The binder covered a surface of a bacterial DUF2750 domain-containing protein where helical leucines and nearby aromatic side chains form a hydrophobic patch, flanked by acidic residues and a polar loop.

Target sequence: MADPAWEIEDAEVRETLALPPEARYASFVQLTADWEETWGLKDDNGWIVRGSNSHEAAFPLWPHPTFARLCARGPWEGAVPERISLDELLDDLLPLLDEDAIVVEVFPAPEGPGTVITAAELRRQLQRELDLGE

Starting binder, a nanobody: EVQLVESGGGLVQAGGSLRLSCAASGRTSFIYDMGWFRQAPGKERTFVARIIWNSGSTYYADSVKGRFTISRDNAKNTVYLQMNSLKPEDTAIYYCAANLLVNNPDEFKYWGQGTQVTVSS

Backbone model:
Amino acid sequence: MADPAWEIEDAEVRETLALPPEARYASFVQLTADWEETWGLKDDNGWIVRGSNSHEAAFPLWPHPTFARLCARGPWEGAVPERISLDELLDDLLPLLDEDAIVVEVFPAPEGPGTVITAAELRRQLQRELDLGE
Amino acid sequence: EVQLVESGGGLVQAGGSLRLSCAASGRTSFIYDMGWFRQAPGKERTFVARIIWNSGSTYYADSVKGRFTISRDNAKNTVYLQMNSLKPEDTAIYYCAANLLVNNPDEFKYWGQGTQVTVSS
Repeated sequence: MADPAWEIEDAEVRETLALPPEARYASFVQLTADWEETWGLKDDNGWIVRGSNSHEAAFPLWPHPTFARLCARGPWEGAVPERISLDELLDDLLPLLDEDAIVVEVFPAPEGPGTVITAAELRRQLQRELDLGE
Repeated sequence: EVQLVESGGGLVQAGGSLRLSCAASGRTSFIYDMGWFRQAPGKERTFVARIIWNSGSTYYADSVKGRFTISRDNAKNTVYLQMNSLKPEDTAIYYCAANLLVNNPDEFKYWGQGTQVTVSS
């Protein structure tokens, strides 16, 4: 059983999914800093990474499991949302992605792709957000 | 970075048993799989056993199936290789290996220093 997430209303889900990718990106940074968690997808073998058999791989992240679950379709059918704490994201995942030149796809949606960003730049932007929210 | 440290090797008579351990430390939260490989004198390193961290699914080389068992302790970030019914041809340096994040069955990225297993007749 995955850890429970912060509560989100159905109306907020619909409104957020209707945002353009750059607004979903901004929402991701704010929510991840505020709630100190982010979400990926996992299947029986491990974490879902788009294009993992190529040199242009991207790790998808969402601010809430509801959004990740909506993307568990097609090649990702059967994957389930899995929580990554902010500490794990900043100290473990983003540095590993950077070392392997794997980019992050922030907040993809069923209707369209997310924002692609390097792991190092996402880390900097999350740290900046945390500094502003002192 | 992940550091892997093997233990449990030694000298044993044919028909005996040994249990190898491999403790992982560092950035272990994203382990995809861990496994054991071995290198006999004068030969190439070969696959022995592998475990997928998330599912617990195990895979074995034909030469060890039924005699060796790979298992894991998630709380200790440790993988084990129980080796029973040991034969002189099992003599080798045994290496622990791991991949993080993605499946890369052709090449494990992280390796331990190895532990010697010697099986006497």

All structures and outcomes here were computed, with each verdict coming from a prediction of the complex and none from an experiment. Numbering is sequential along each chain and follows no antibody scheme.

At the start, the binder's CDR1 lay against target Trp47 and the helical stretch around Leu96. CDR2 met the target loop from Asp43 to Asn45, and CDR3 reached target Val49, Ser52, Phe59, Leu96 and Asp100. Each variant was made from the running best and compared with it.

## Phe30→Asn/Leu100→Tyr

With Phe30→Asn/Leu100→Tyr, in CDR1 and CDR3, computed binding went down sharply. Binder Phe30 had nestled among target Trp47, Asp92, Leu93 and Leu96, while binder Leu100 leaned on that same Leu96. The variant could not be placed reliably, so its contacts are unknown. A small polar amide probably suits this greasy patch poorly, but either edit could have caused the drop.

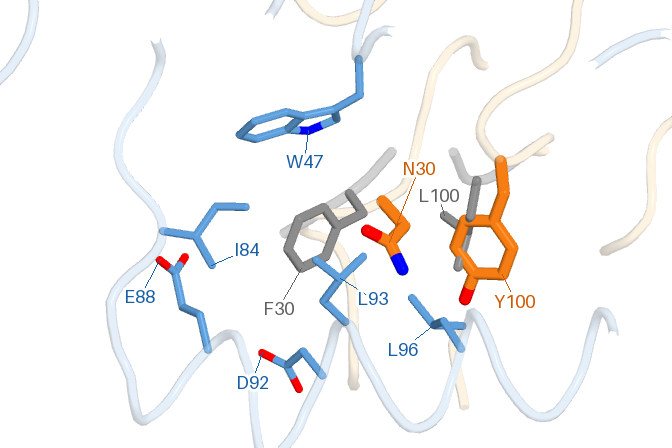
Phe30→Asn/Leu100→Tyr is overlaid on the earlier pose near target Trp47, Leu93 and Leu96, with old side chains gray, new ones orange and target residues blue. Each close-up shows one of several predicted models, with close polar atoms joined by dashes; the text follows the consensus of the predictions, so the two can differ.

## Val102→Leu

The CDR3 edit Val102→Leu ranked higher and became the running best. Valine had touched target Val49 and Ser52, and leucine kept both while also reaching target Ile102. Its extra carbon likely let it bury more hydrophobic surface.

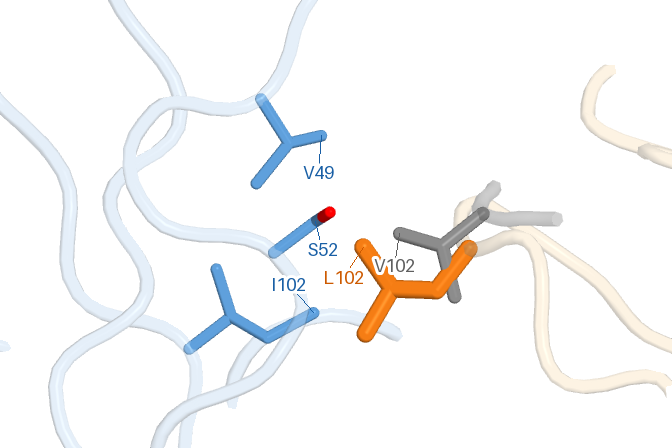
Val102→Leu is shown with target Val49, Ser52 and Ile102.

## Tyr32→Asn/Ile52→Val

Tyr32→Asn/Ile52→Val, in CDR1 and CDR2, gave a poorer predicted binder. Both original residues had rested against target Asn45. Valine still did, but the new asparagine moved to target Gly46 and hydrogen-bonded to the backbone of target Trp47. Binder Asn54 also lost its hydrogen bond to the target's Asp44 backbone. The smaller pair may have supported the loop less well.

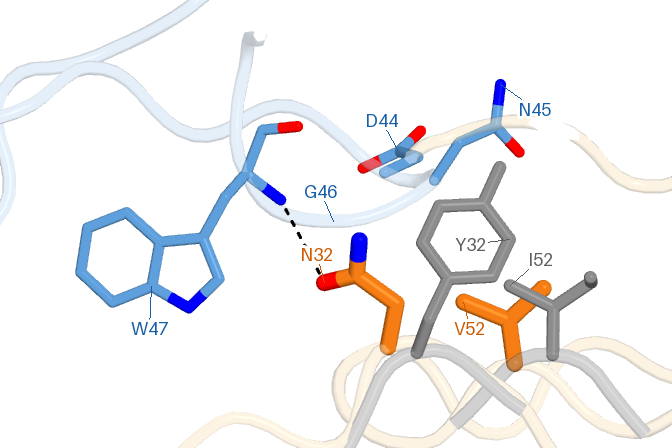
Tyr32→Asn/Ile52→Val is shown beside target Asp44, Asn45, Gly46 and Trp47.

## Tyr32→Asn/Ile52→Tyr

Tyr32→Asn/Ile52→Tyr ranked lower than the running best. The new tyrosine lay against target Asn45 as isoleucine had, while binder position 32 traded its packing there for a hydrogen bond to the backbone. Binder Asn54 left target Asp44 for target Lys42, and binder Ser55 gained a hydrogen bond to the Asp44 backbone. The new polar contacts apparently did not make up for the old fit.

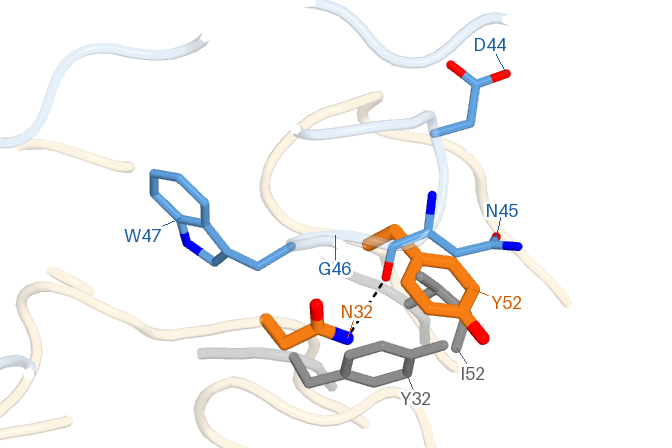
Tyr32→Asn/Ile52→Tyr appears with the target loop from Asp44 to Trp47.

## Ile52→Phe

On its own, Ile52→Phe was predicted to be harmful. Isoleucine had sat against target Asn45, whereas phenylalanine found no lasting partner on the target. A compact, branched side chain seems to fit beside this loop better than a rigid ring.

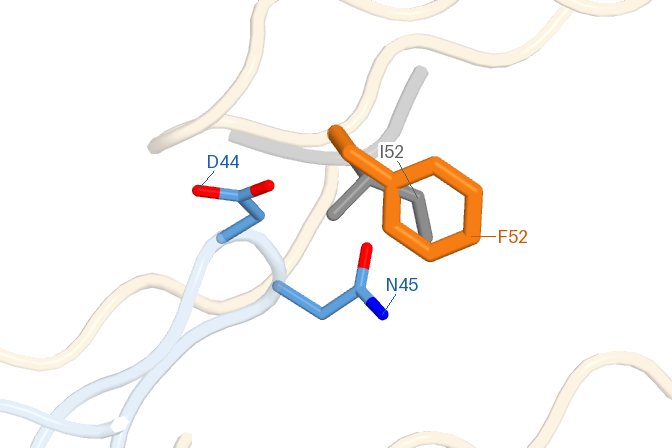
Ile52→Phe is drawn with target Asp44 and Asn45.

## Ile52→His/Asn54→Gln

The CDR2 pair Ile52→His/Asn54→Gln made a much poorer predicted binder. Histidine only grazed target Asn45, isoleucine's former partner. Binder Asn54 had hydrogen-bonded to the backbone of target Asp43 and Asp44, but glutamine bonded to target Lys42 instead and lay against Asp44 and Gly46. An extra methylene may carry the amide past its backbone partners, though the two edits were not separated.

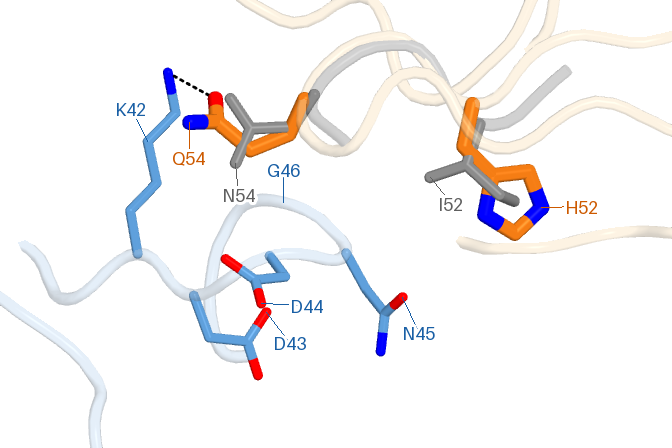
Ile52→His/Asn54→Gln is shown along target residues Lys42 to Gly46.

## Arg27→Asp/Ser55→Pro

Arg27→Asp/Ser55→Pro, in CDR1 and CDR2, ranked far lower. In the running best, binder Arg27 touched target Asp92, and binder Ser55 shared a backbone-to-backbone hydrogen bond with target Asp44. No trustworthy arrangement emerged for the variant. Either edit is a plausible cause: aspartate brings negative charge toward an acidic helix, and proline restricts the backbone and lacks an amide hydrogen to donate.

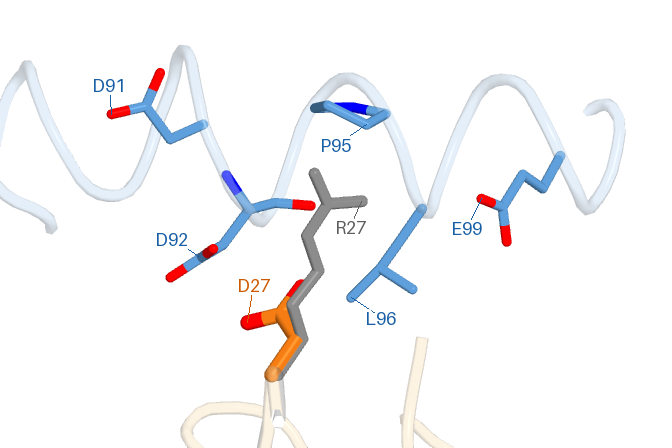
Arg27→Asp is overlaid on the earlier pose near target Asp92, Pro95, Leu96 and Glu99.

## Tyr32→Thr

After Tyr32→Thr in CDR1, computed binding went down. Threonine contacted target Gly46 in place of Asn45. CDR2 loosened too, as binder Ile52 left target Asn45 and binder Asn54 and Ser55 lost hydrogen bonds to target Asp44. New contacts elsewhere in CDR1 did not compensate, suggesting that tyrosine helps seat the target loop against the binder.

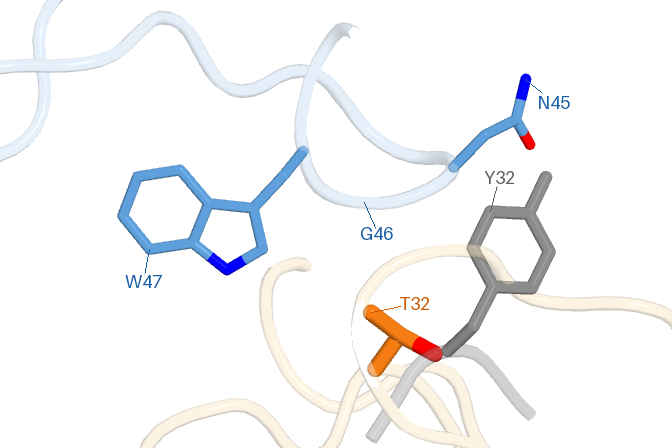
Tyr32→Thr appears beside target Asn45, Gly46 and Trp47.

## Leu101→Tyr

Leu101→Tyr in CDR3 was predicted to be very harmful. Leucine had fitted against target Phe59 and Leu96. Tyrosine lost Phe59 but touched target Trp47, Leu93, Leu96, Leu97 and Ile102, with hydrogen bonds to the target's backbone and its Asp100. Meanwhile, binder Ile52 came off target Asn45, and binder Asn54 lost its hydrogen bonds to the loop. The larger ring may have shifted the binder at CDR2's expense, a reminder that new local contacts can cost others elsewhere.

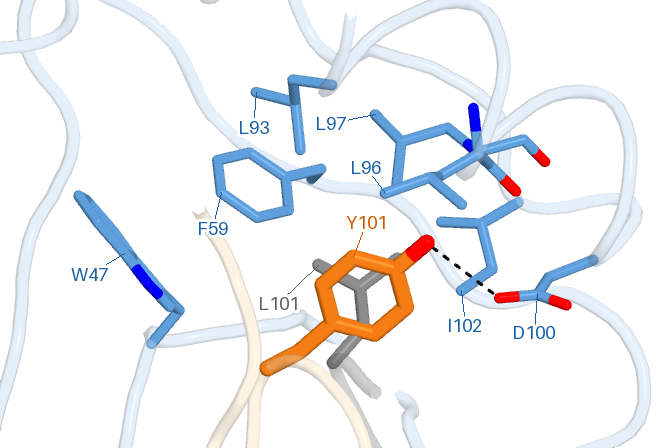
Leu101→Tyr is shown among target Trp47, Phe59, Leu93, Leu96, Leu97, Asp100 and Ile102.

## Leu100→Tyr/Leu101→Arg

The CDR3 variant Leu100→Tyr/Leu101→Arg was a far poorer predicted binder. Both leucines had pressed on target Leu96, and binder Leu101 also on target Phe59. The new complex was too uncertain to interpret. Burying arginine's charge among hydrophobic residues would probably be costly, although the tyrosine may have contributed.

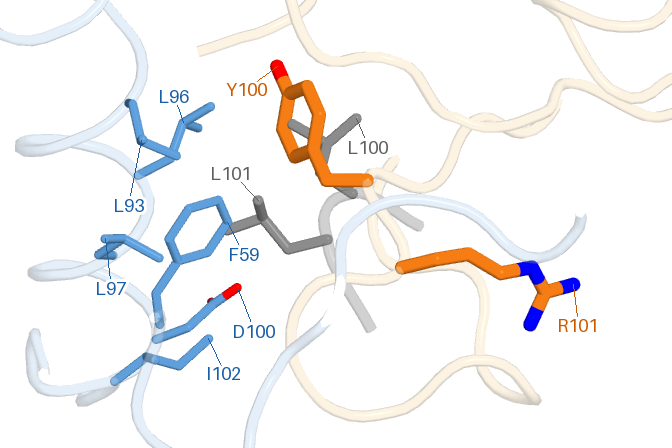
Leu100→Tyr/Leu101→Arg is overlaid on the earlier pose near target Phe59, Leu96 and Asp100.

## Tyr32→Leu

Tyr32→Leu in CDR1 ranked lower. Where tyrosine had lain against target Asn45, leucine only brushed Asn45 and Gly46, and binder Leu102 lost contact with target Val49. Together with the threonine result, this suggests that the position needs tyrosine's reach or flat ring, and that hydrophobicity alone is insufficient.

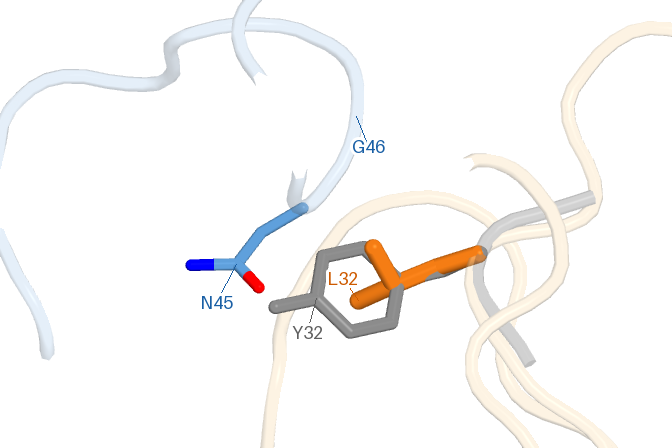
Tyr32→Leu is drawn with target Asn45 and Gly46.

## Phe30→Trp/Asn54→Tyr

With Phe30→Trp/Asn54→Tyr, in CDR1 and CDR2, computed binding went down. Tryptophan kept phenylalanine's partners and added target Ile84, while binder Leu101 slid from target Phe59 to Leu93. The new tyrosine lay against target Lys42 and Asn45, without asparagine's hydrogen bonds to the loop backbone. Losing those bonds or crowding the hydrophobic patch could each explain the result.

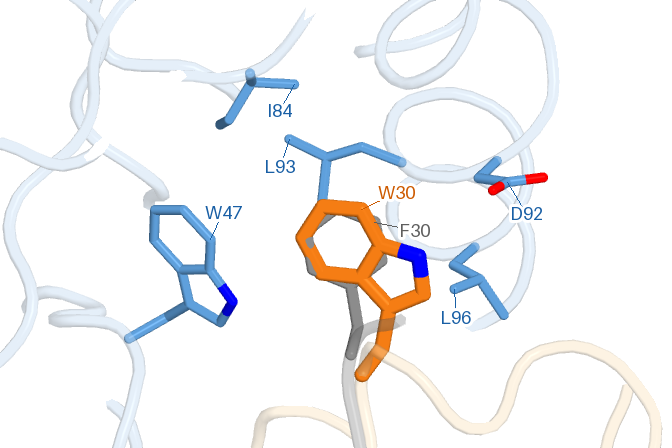
Phe30→Trp is shown with target Trp47, Ile84, Asp92, Leu93 and Leu96.

## Ser29→Arg/Asn103→Asp

Ser29→Arg/Asn103→Asp, in CDR1 and CDR3, gave a better predicted binder, and both edits joined Val102→Leu in the running best. Serine had only skimmed target Trp47 and Glu88. Arginine formed salt bridges with target Glu82 and Glu88, hydrogen-bonded to the backbone of target Arg83, and bonded through its own backbone to target Trp47. Binder position 103 had no stable contact before or after. A long cationic side chain reaching acidic partners is the likelier explanation, but neither edit was tested alone.

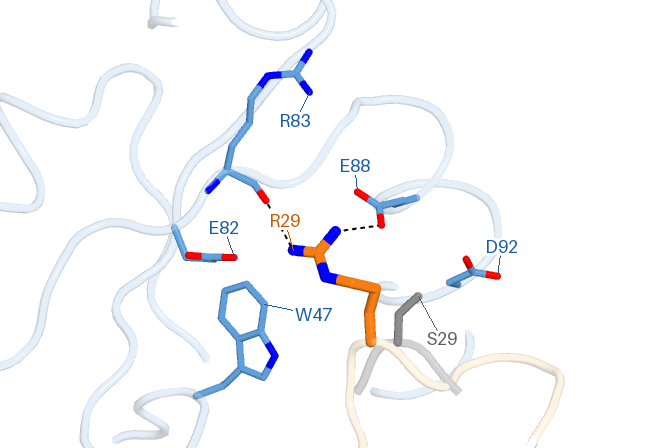
Ser29→Arg appears with target Trp47, Glu82, Arg83, Glu88 and Asp92.

## Ile31→Phe

Ile31→Phe in CDR1 was predicted to be helpful and was carried forward. Neither side chain made a persistent contact with the target, although binder Arg27 gained one with target Leu96. The effect may be indirect, through the shape of CDR1, but the contacts do not establish a cause.

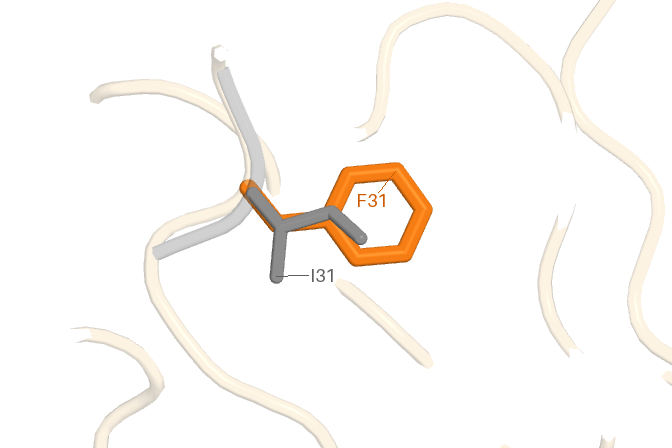
Ile31→Phe is shown with no target residue near enough to draw.

## Leu100→Ile

The CDR3 edit Leu100→Ile ranked lower. Both isomers touched target Leu96, but after the edit binder Leu101 lost that contact and binder Asn54 no longer rested on target Asn45. Branching closer to the backbone may have nudged the neighbouring leucine out of place.

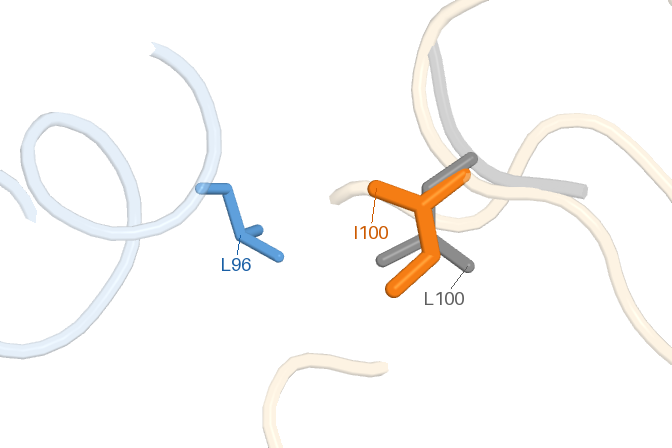
Leu100→Ile is drawn beside target Leu96.

## The final design and the target's preferences

The best design carried Ser29→Arg/Ile31→Phe/Val102→Leu/Asn103→Asp. It ranked far higher than the start, and its interface was predicted with confidence.

Final sequence: EVQLVESGGGLVQAGGSLRLSCAASGRTRFFYDMGWFRQAPGKERTFVARIIWNSGSTYYADSVKGRFTISRDNAKNTVYLQMNSLKPEDTAIYYCAANLLLDNPDEFKYWGQGTQVTVSS

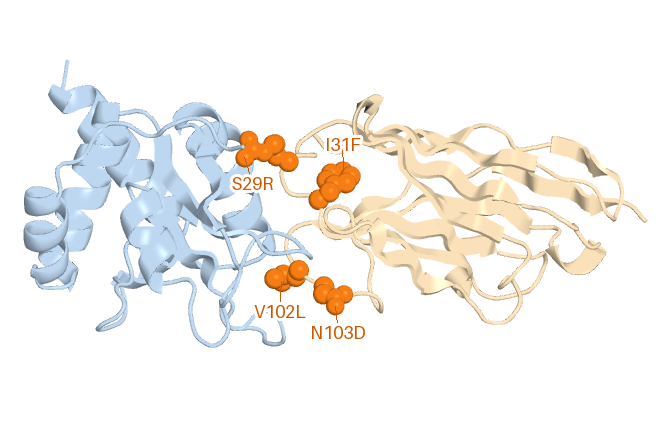
The whole final complex is shown with the target pale blue, the binder pale orange and the side chains that differ from the start as orange spheres.

The predictions favored a closely fitted hydrophobic centre, with binder Phe30 on target Trp47, Leu93 and Leu96, binder Leu100 and Leu101 around target Leu96 and Phe59, and binder Leu102 extending to target Ile102. At the polar loop, they favored binder Tyr32 and Ile52 against target Asn45, with the short polar Asn54 and Ser55 of CDR2 bonding to the target's backbone. Around the acidic rim, the preferred design placed positive side chains: binder Arg29 at target Glu82 and Glu88, binder Arg27 at target Glu99, and the unedited binder Lys109 at target Asp100. Phenylalanine was also preferred at binder position 31, outside direct contact.

Among single binder edits, the predictions argued against smaller side chains at 32, phenylalanine at 52, isoleucine at 100 and tyrosine at 101. Less certainly, since the edits came in pairs, they disfavored polar or charged residues in the hydrophobic centre, acid at 27, longer side chains at 54 and proline at 55. Overall, they favored adding contacts at the edges while preserving the central packing and CDR2's hydrogen bonds.